A phenylalanine on a loop of the target, a GLPGLI family protein from Bacteroidota, reaches across to touch both the helix and the sheet of a 65-residue minibinder. The structures and binding effects described here all come from computational prediction, not from experiments.

Target sequence: MNTFKTLFLIIVSISLTSYSQQSNQIAEAFNLENAIMVDAPKLIDEPYNIMFNIETSENNTHYLVISMELNNNSYFVSPNAKRAFKGKFYMDLGSYKDSDFDGTIIENPLSVEEVDMHPFINGTVNWVRENTTYKQALKVKSTDNFEVFGRIQFTIEPRCTLEDIPFAITCKDGVLKISSPKC

Starting binder sequence: NNLLGKFFEFKNGKVRVRIRVLEIDEDKKELYAYVYVNGKPDPVDLTFKEFKELLEKAKEYVKSQ

Folding the sequences together gives this model.
Amino acid sequence: MNTFKTLFLIIVSISLTSYSQQSNQIAEAFNLENAIMVDAPKLIDEPYNIMFNIETSENNTHYLVISMELNNNSYFVSPNAKRAFKGKFYMDLGSYKDSDFDGTIIENPLSVEEVDMHPFINGTVNWVRENTTYKQALKVKSTDNFEVFGRIQFTIEPRCTLEDIPFAITCKDGVLKISSPKC
Amino acid sequence: NNLLGKFFEFKNGKVRVRIRVLEIDEDKKELYAYVYVNGKPDPVDLTFKEFKELLEKAKEYVKSQ
């Protein structure tokens, strides 16, 4: 009994030590003697609501429709921002034979570029600060029933959290539906 | 000591620079961060070397203000 409890405590201690060492090694590598690490402010509760829908046009073109509702003056980076960086609004659909994205994402209303002039950053960012709808045409490659998986990623400000929202598109008897645990 | 979710802060009476690391790729030695100058955010992808340079630039910028 005592040996088992001792082993459990060692395993937990090793995990905590390893995690702490990794963080400490990164801080040491960056020579941070004069930097102060400060806790982030309390998290903003419910900075956005996200809604998923499938729309089908008269031409039988299927669209994935994402509605972003922003709360508490929250904002994120548009997929249309020209600079390359992680954390823009990004939709990914896994590699499936049954369905794929077709063409570019449509943003409505269109975001505008904002210019910040400071010595660390070069370029513009398209910040989305109002409720915005995204439409992405889908290429449906199969007449069979199928299920495909994707995700949406973005960083939400001012909470500054990297969001990762899974979704599934199902086709049953020719009818497309979308679901997500976030909705 | 958790680097993720904390700010590196450099400030004086006129300016405040904060830098927050949101994701780290240890294998590629790359990270994803946000830089704030007086609360205005800007996202960046950086190598570890570039991040070290950014921290030194932020320190020197605040000293020069």
């Amino acid at each position: 009994m005592n040996t088992f409890k001792t082993l459990f405590l060692i395993i937990v201690s090793i995990s905590l030590t390893s995690y702490s060492q990794q963080s400490n090694q990164i801080a040491e590598a960056f020579n941070l003697e004069n930097a102060i690490m400060v806790d982030a402010p309390k998290l903003i509760d419910e900075p956005y609501n996200i809604m998923f829908n499938i729309e089908t046009s008269e031409n039988n073109t299927h669209y994935l429709v994402i509605s972003m509702e922003l709360n508490n003056n929250s904002y994120f980076v548009s997929p249309n921002a020209k600079r390359a960086f992680k954390g823009k609004f990004y939709m990914d659909l896994g590699s499936y034979k049954d369905s794929d994205f077709d063409g570019t994402i449509i943003e409505n209303p269109l975001s505008v570029e904002e210019v910040d002039m400071h010595p660390f950053i070069n370029g513009t960012v398209n910040w989305v600060r109002e409720n915005t709808t995204y439409k992405q045409a889908l290429k449906v490659k199969s007449t069979d029933n199928f299920e495909v998986f994707g995700r949406i990623q973005f960083t939400i400000e001012p909470r500054c959290t990297l969001e990762d929202i899974p979704f599934a598109i199902t086709c049953k008897d020719g009818v497309l539906k979308i679901s997500s645990p976030k909705c | 000591n958790n680097l993720l979710g904390k700010f590196f802060e450099f400030k004086n009476g006129k300016v405040r620079v904060r830098i927050r690391v949101l994701e780290i790729d240890e294998d590629k030695k790359e990270l994803y961060a946000y830089v704030y100058v007086n609360g205005k955010p800007d996202p960046v992808d950086l190598t570890f070397k570039e991040f070290k340079e950014l921290l030194e630039k932020a320190k020197e910028y605040v000293k020069s203000q």

Each step makes substitutions in the best design so far. The first is Lys52Met in the binder's helix, where lysine rests against target Phe30. Following this substitution, the complex shows improved predicted binding, and Met52 is kept. Methionine touches both Ile26 and Phe30 on the target's helix. The gain may come as much from removing a positive charge beside this nonpolar patch as from the added contact.

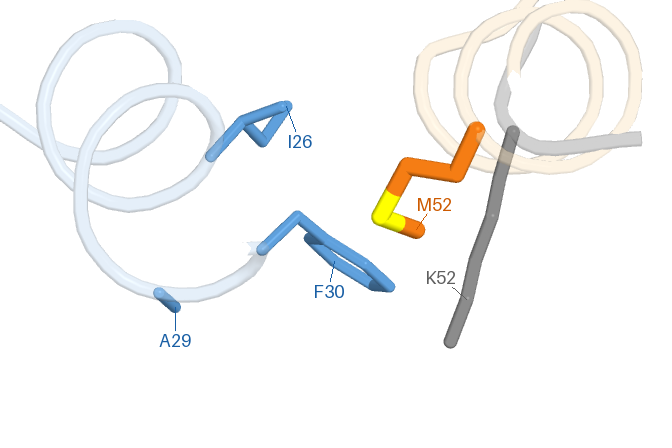
Lys52Met beside target Ile26, Ala29 and Phe30, with the old side chain gray, the new one orange and target residues blue. The close-ups each come from a single predicted structure, whose polar contacts are dashed; a bond that most other predictions lack is treated as absent in the text.

Arg20Lys alters the binder's second strand, where arginine lies against target Cys160 and hydrogen-bonds to its backbone. Against the best design so far, it likely ties on predicted binding, so arginine stays. Lysine makes the same contacts, suggesting that either long, positive side chain serves.

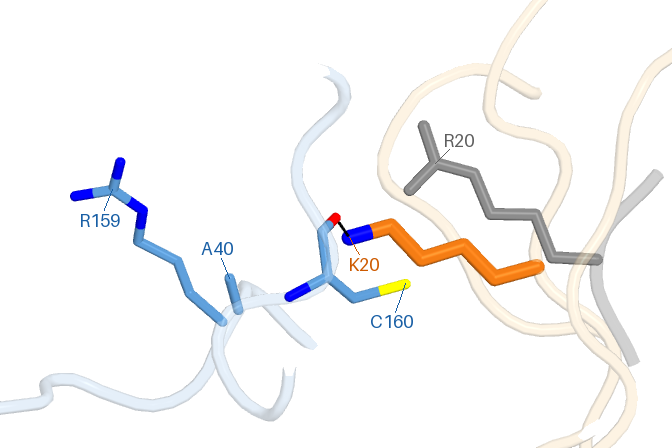
Arg20Lys near target Ala40, Arg159 and Cys160.

Phe7Met falls in the first strand, where phenylalanine pairs backbone to backbone with target Val38 and touches both Val38 and Ala40. The variant is predicted to bind more tightly, and Met7 is carried forward. Methionine preserves the pairing and the Val38 contact, and touches target Pro41 in place of Ala40. This small shift does not clearly explain the gain.

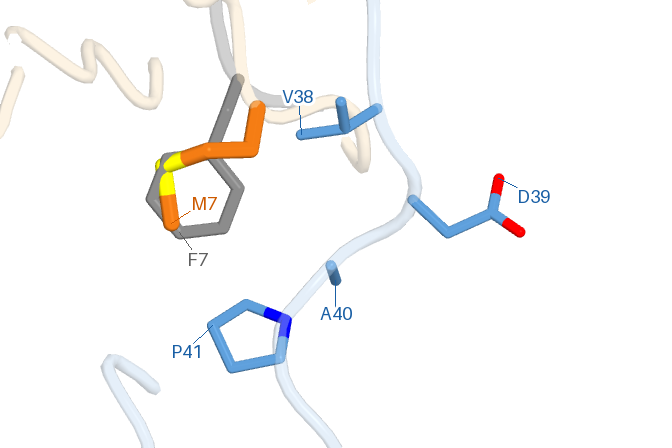
Phe7Met alongside target Val38, Asp39, Ala40 and Pro41.

The next step combines Arg20Lys with Tyr34Met and Tyr36Lys in the third strand. All three original residues touch target Cys160. Tyr34 also meets target Trp127, Thr155 and Glu157, and Tyr36 hydrogen-bonds to that glutamate. Following these substitutions, predicted binding improves greatly, and all three are kept.

Binder Lys36 now forms a salt bridge with target Glu157 and a hydrogen bond to the backbone of target Pro158. Met34 retains the tyrosine's partners except Thr155, while Lys20 behaves as arginine did. Pairing opposite charges could help, as could a flexible methionine that settles against the tryptophan, but the step cannot separate their contributions.

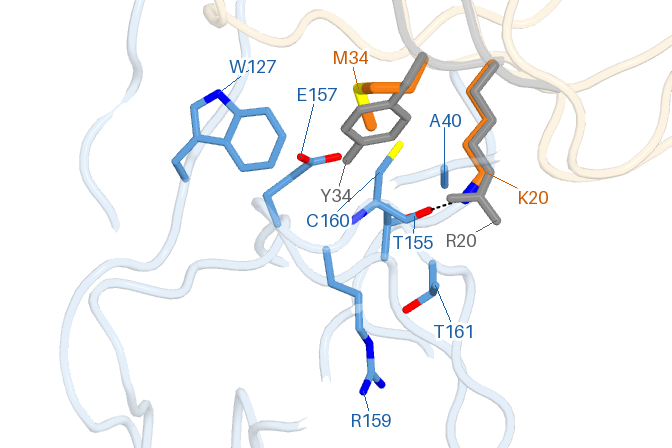
Tyr34Met and Arg20Lys among target residues including Trp127, Thr155, Glu157 and Cys160.

Glu23Asp in the second strand comes with Met52Glu and Ala58Val in the helix. Beforehand, Glu23 touches target Leu162, Met52 target Ile26 and Phe30, and Ala58 target Phe120, the loop phenylalanine. The combination likely ties on computed binding and is set aside. Asp23 adds a salt bridge to target Lys86, Glu52 keeps only Phe30, and Val58 stays on Phe120. Gains and losses may cancel, or position 52 may not specifically need methionine.

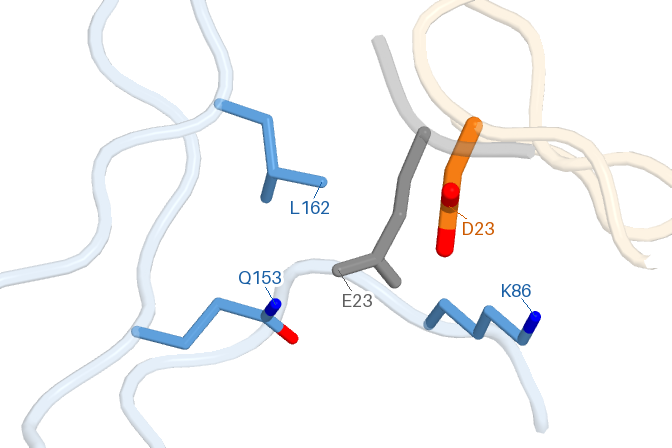
Glu23Asp near target Lys86, Gln153 and Leu162.

Glu23Asp is then joined by Asn2Ser and Lys36Leu. The backbone of binder Asn2 hydrogen-bonds to target Asn24, while Glu23 touches target Leu162 and Lys36 pairs with target Glu157. The variant is expected to bind about as tightly as the best design so far and is not adopted. Ser2 and Leu36 hardly reach the target, and Asp23 again pairs with target Lys86. Either one salt bridge compensates for the other, or the bridge from Lys36 matters less than it appears to.

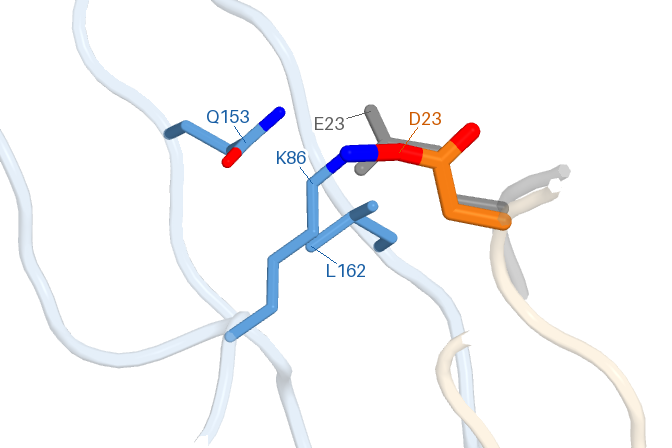
Glu23Asp with Lys86, Gln153 and Leu162 of the target.

Asn1Gln, Leu22Thr and Phe48Trp change the binder's terminus, second strand and helix. Asn1 only grazes the target, Leu22 touches target Cys160, and Phe48 lies against target Gln22 and Ile26. With these substitutions, predicted binding is severely impaired, and they are dropped. The binder can no longer be placed reliably, so its contacts offer no explanation. A bulkier tryptophan or a shorter, more polar threonine might disturb the fit.

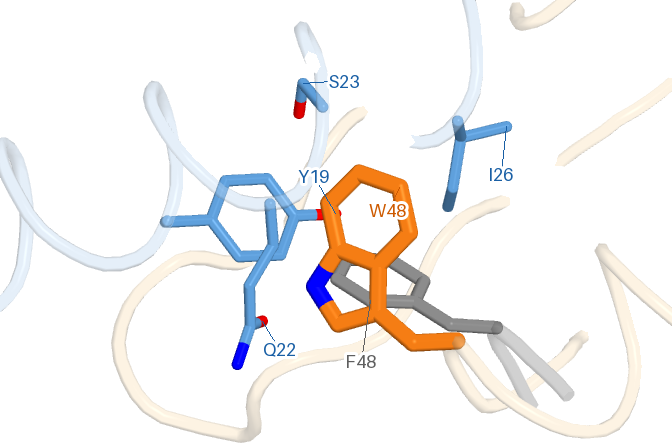
Phe48Trp beside target Tyr19, Gln22, Ser23 and Ile26.

Pro43Gln in the fourth strand accompanies Phe48Leu and Lys59Met in the helix. Pro43 nestles against target Phe85, Val125 and Trp127, its backbone hydrogen-bonded to target Arg83. Phe48 touches target Gln22 and Ile26, and Lys59 makes little contact. This set likely loses heavily on modelled binding and is discarded.

Gln43 keeps Arg83 and Phe85 and gains a hydrogen bond to the backbone of target Gly87, but leaves Val125 and Trp127. Binder Met34 also loses that tryptophan. Leu48 retains its partners and adds target Tyr19, while Met59 stays peripheral. Poorer packing around the tryptophan is a plausible cause, though no single substitution is isolated.

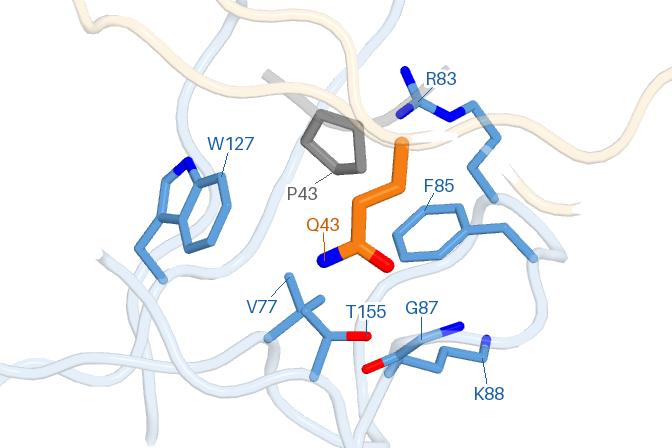
Pro43Gln among target residues including Arg83, Phe85, Gly87 and Trp127.

Phe8Gly removes a first-strand ring that rests on target Met37. The variant is predicted to bind about as tightly as before, and Phe8 stays. Glycine only brushes the target, which suggests that this strand relies more on the backbone pairing of the neighboring residues than on this side chain.

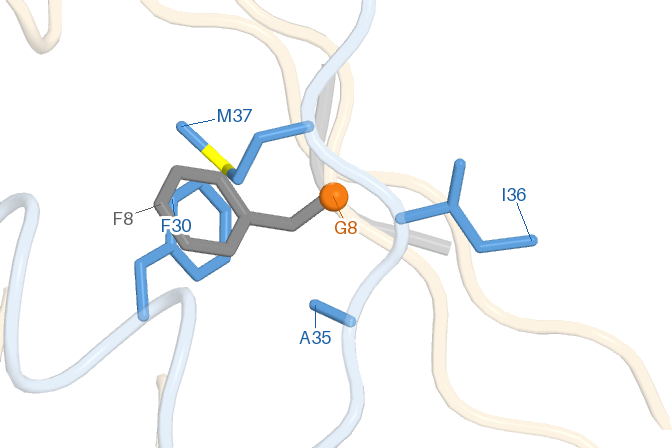
Phe8Gly near target Phe30, Ala35, Ile36 and Met37.

Tyr32Ile, Val37Tyr and Pro43Val all lie in the binder's sheet. Tyr32 hydrogen-bonds to target Thr155 and the Lys86 backbone, and touches target Lys86, Gly87 and Leu162. Val37 meets target His118, and Pro43 the patch around target Trp127. Following the three substitutions, predicted binding is greatly impaired, and none is kept. No dependable arrangement of the complex emerges. Isoleucine cannot supply the tyrosine's hydroxyl, but added bulk at position 37 or loss of the proline ring could equally be responsible.

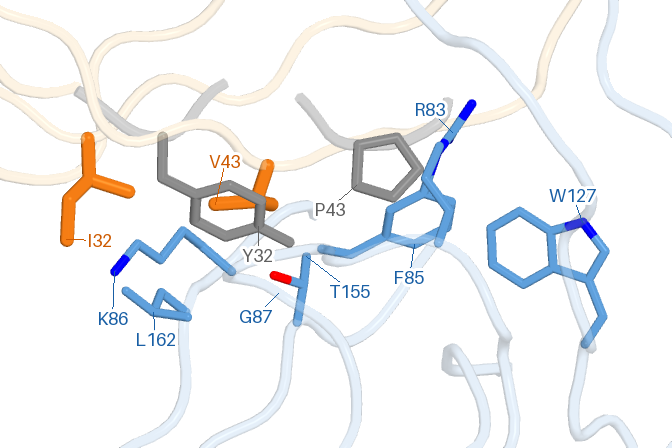
Pro43Val and Tyr32Ile near target Phe85, Lys86, Trp127, Thr155 and Leu162.

Leu3Phe and Phe8Leu are tried with Asp42Tyr in the fourth strand. Leu3 touches target Ser23, Ile26 and Ala27, and Phe8 target Met37. Asp42 touches target Ile121 and forms a salt bridge with target Arg83, close to the like charge of target Asp116. The trio likely ties on predicted binding and is not retained. Tyr42 hydrogen-bonds to Arg83 and spreads along the target from Asp116 to Gly123, whereas Phe3 and Leu8 lose contacts. A broader footprint at one position need not improve the whole.

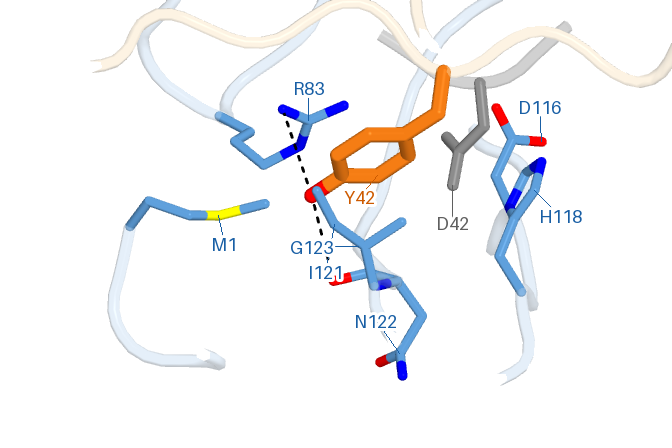
Asp42Tyr with target Arg83, Asp116, His118, Ile121, Asn122 and Gly123.

Met7Trp, Asp42Asn and Leu55Val replace residues that contact target Val38, Arg83 and Phe30, respectively. The modelled complex binds about as tightly as the best design so far, which stands. Trp7 preserves the strand pairing and adds target Ala40 and Cys160, and Val55 still reaches Phe30. Asn42 hydrogen-bonds to both Arg83 and Asp116 of the target. Removing its charge gives up an attraction and a repulsion together, which may balance.

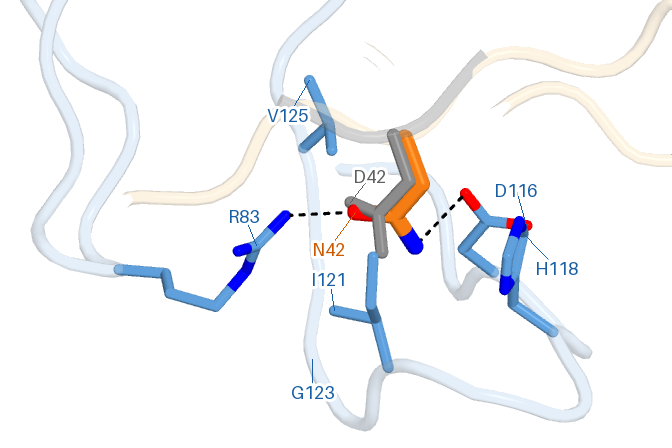
Asp42Asn near target Arg83, Asp116, His118 and Ile121.

Leu54Lys changes a helix residue lying against target Phe120. After this substitution, predicted binding is essentially unchanged, and leucine stays. Lysine still touches the ring, probably because its hydrocarbon stem can stand in for a nonpolar side chain.

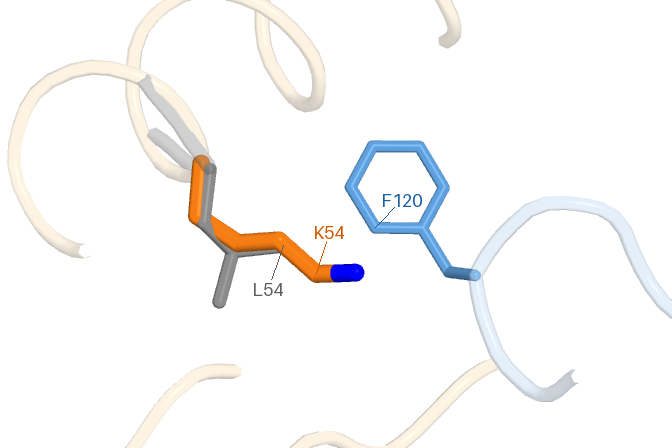
Leu54Lys beside target Phe120.

Ser64Glu sits at the end of the helix, where serine has no lasting contact with the target. It likely ties on computed binding and is left out. Glutamate finds no steady partner either, as expected outside the interface.

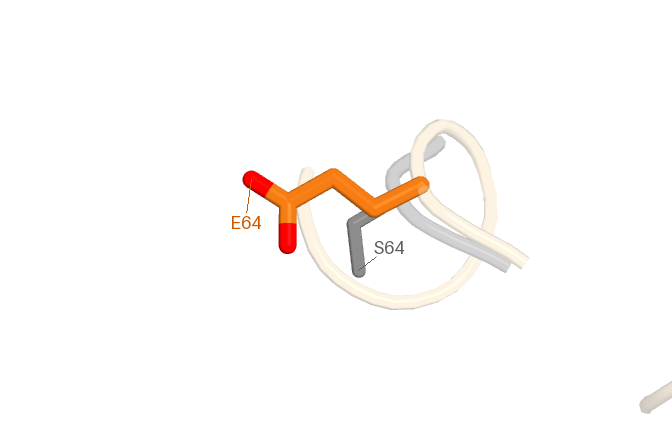
Ser64Glu, with no target residue close enough to draw.

Glu26Tyr replaces a binder loop residue that hydrogen-bonds to target Ser23. The variant is expected to bind about equally tightly, so glutamate remains. Tyrosine leans on the same serine without the hydrogen bond, apparently an even exchange.

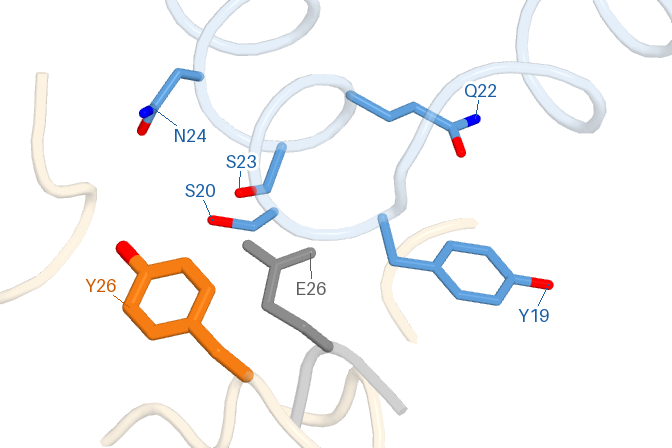
Glu26Tyr near target Tyr19, Gln22, Ser23 and Asn24.

Pro43Ile changes only the proline that meets target Arg83, Phe85, Val125 and Trp127. Following this substitution, the complex shows far weaker predicted binding, and proline stays. Isoleucine keeps the backbone hydrogen bond to Arg83 and the Phe85 contact but, like glutamine, loses Val125 and Trp127. Nonpolar character alone seems insufficient, and the fit probably depends on proline's compact ring or the backbone shape it imposes.

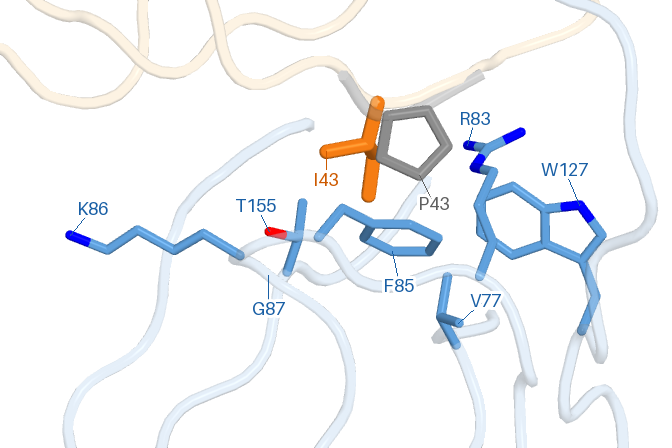
Pro43Ile among target residues including Arg83, Phe85 and Trp127.

The best design overall carries Phe7Met, Arg20Lys, Tyr34Met, Tyr36Lys and Lys52Met. Its interface is modelled with confidence, and it is predicted to bind far better than the start.

Final binder sequence: NNLLGKMFEFKNGKVRVRIKVLEIDEDKKELYAMVKVNGKPDPVDLTFKEFMELLEKAKEYVKSQ

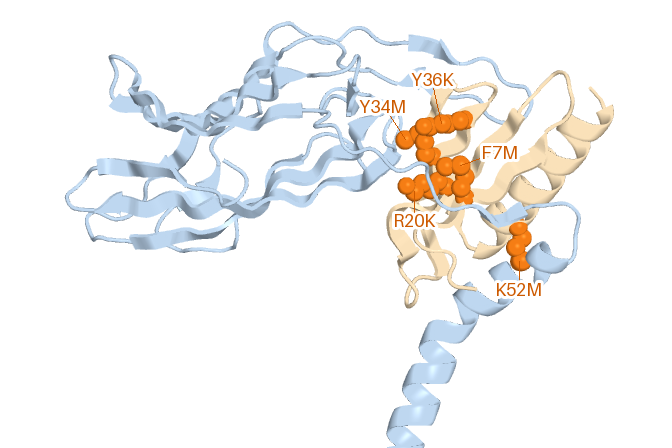
The final complex, with the target pale blue, the binder pale orange and side chains that differ from the start as orange spheres.

Against this target, the predictions most clearly favor proline at binder position 43, seated on target Phe85, Val125 and Trp127. They also favor binder Lys20, Met34 and Lys36 as a group around target Glu157 and Cys160, although the salt bridge is not shown to be essential. Methionine is preferred to phenylalanine at position 7, on the strand that pairs with target Ile36 and Val38, and to lysine at position 52, facing target Ile26 and Phe30. The binder's helix covers target Phe120 with hydrocarbon surface, which even a lysine stem can supply.

Binder positions 8, 26, 54 and 64 each tolerate the single substitution tried, and position 42 accepts, in combination with other changes, neutral side chains that hydrogen-bond to target Arg83. Above all, the predictions argue against replacing Pro43. They also suggest caution with binder Leu22, Tyr32, Val37 and Phe48, whose substitutions appear only in combinations with much weaker predicted binding.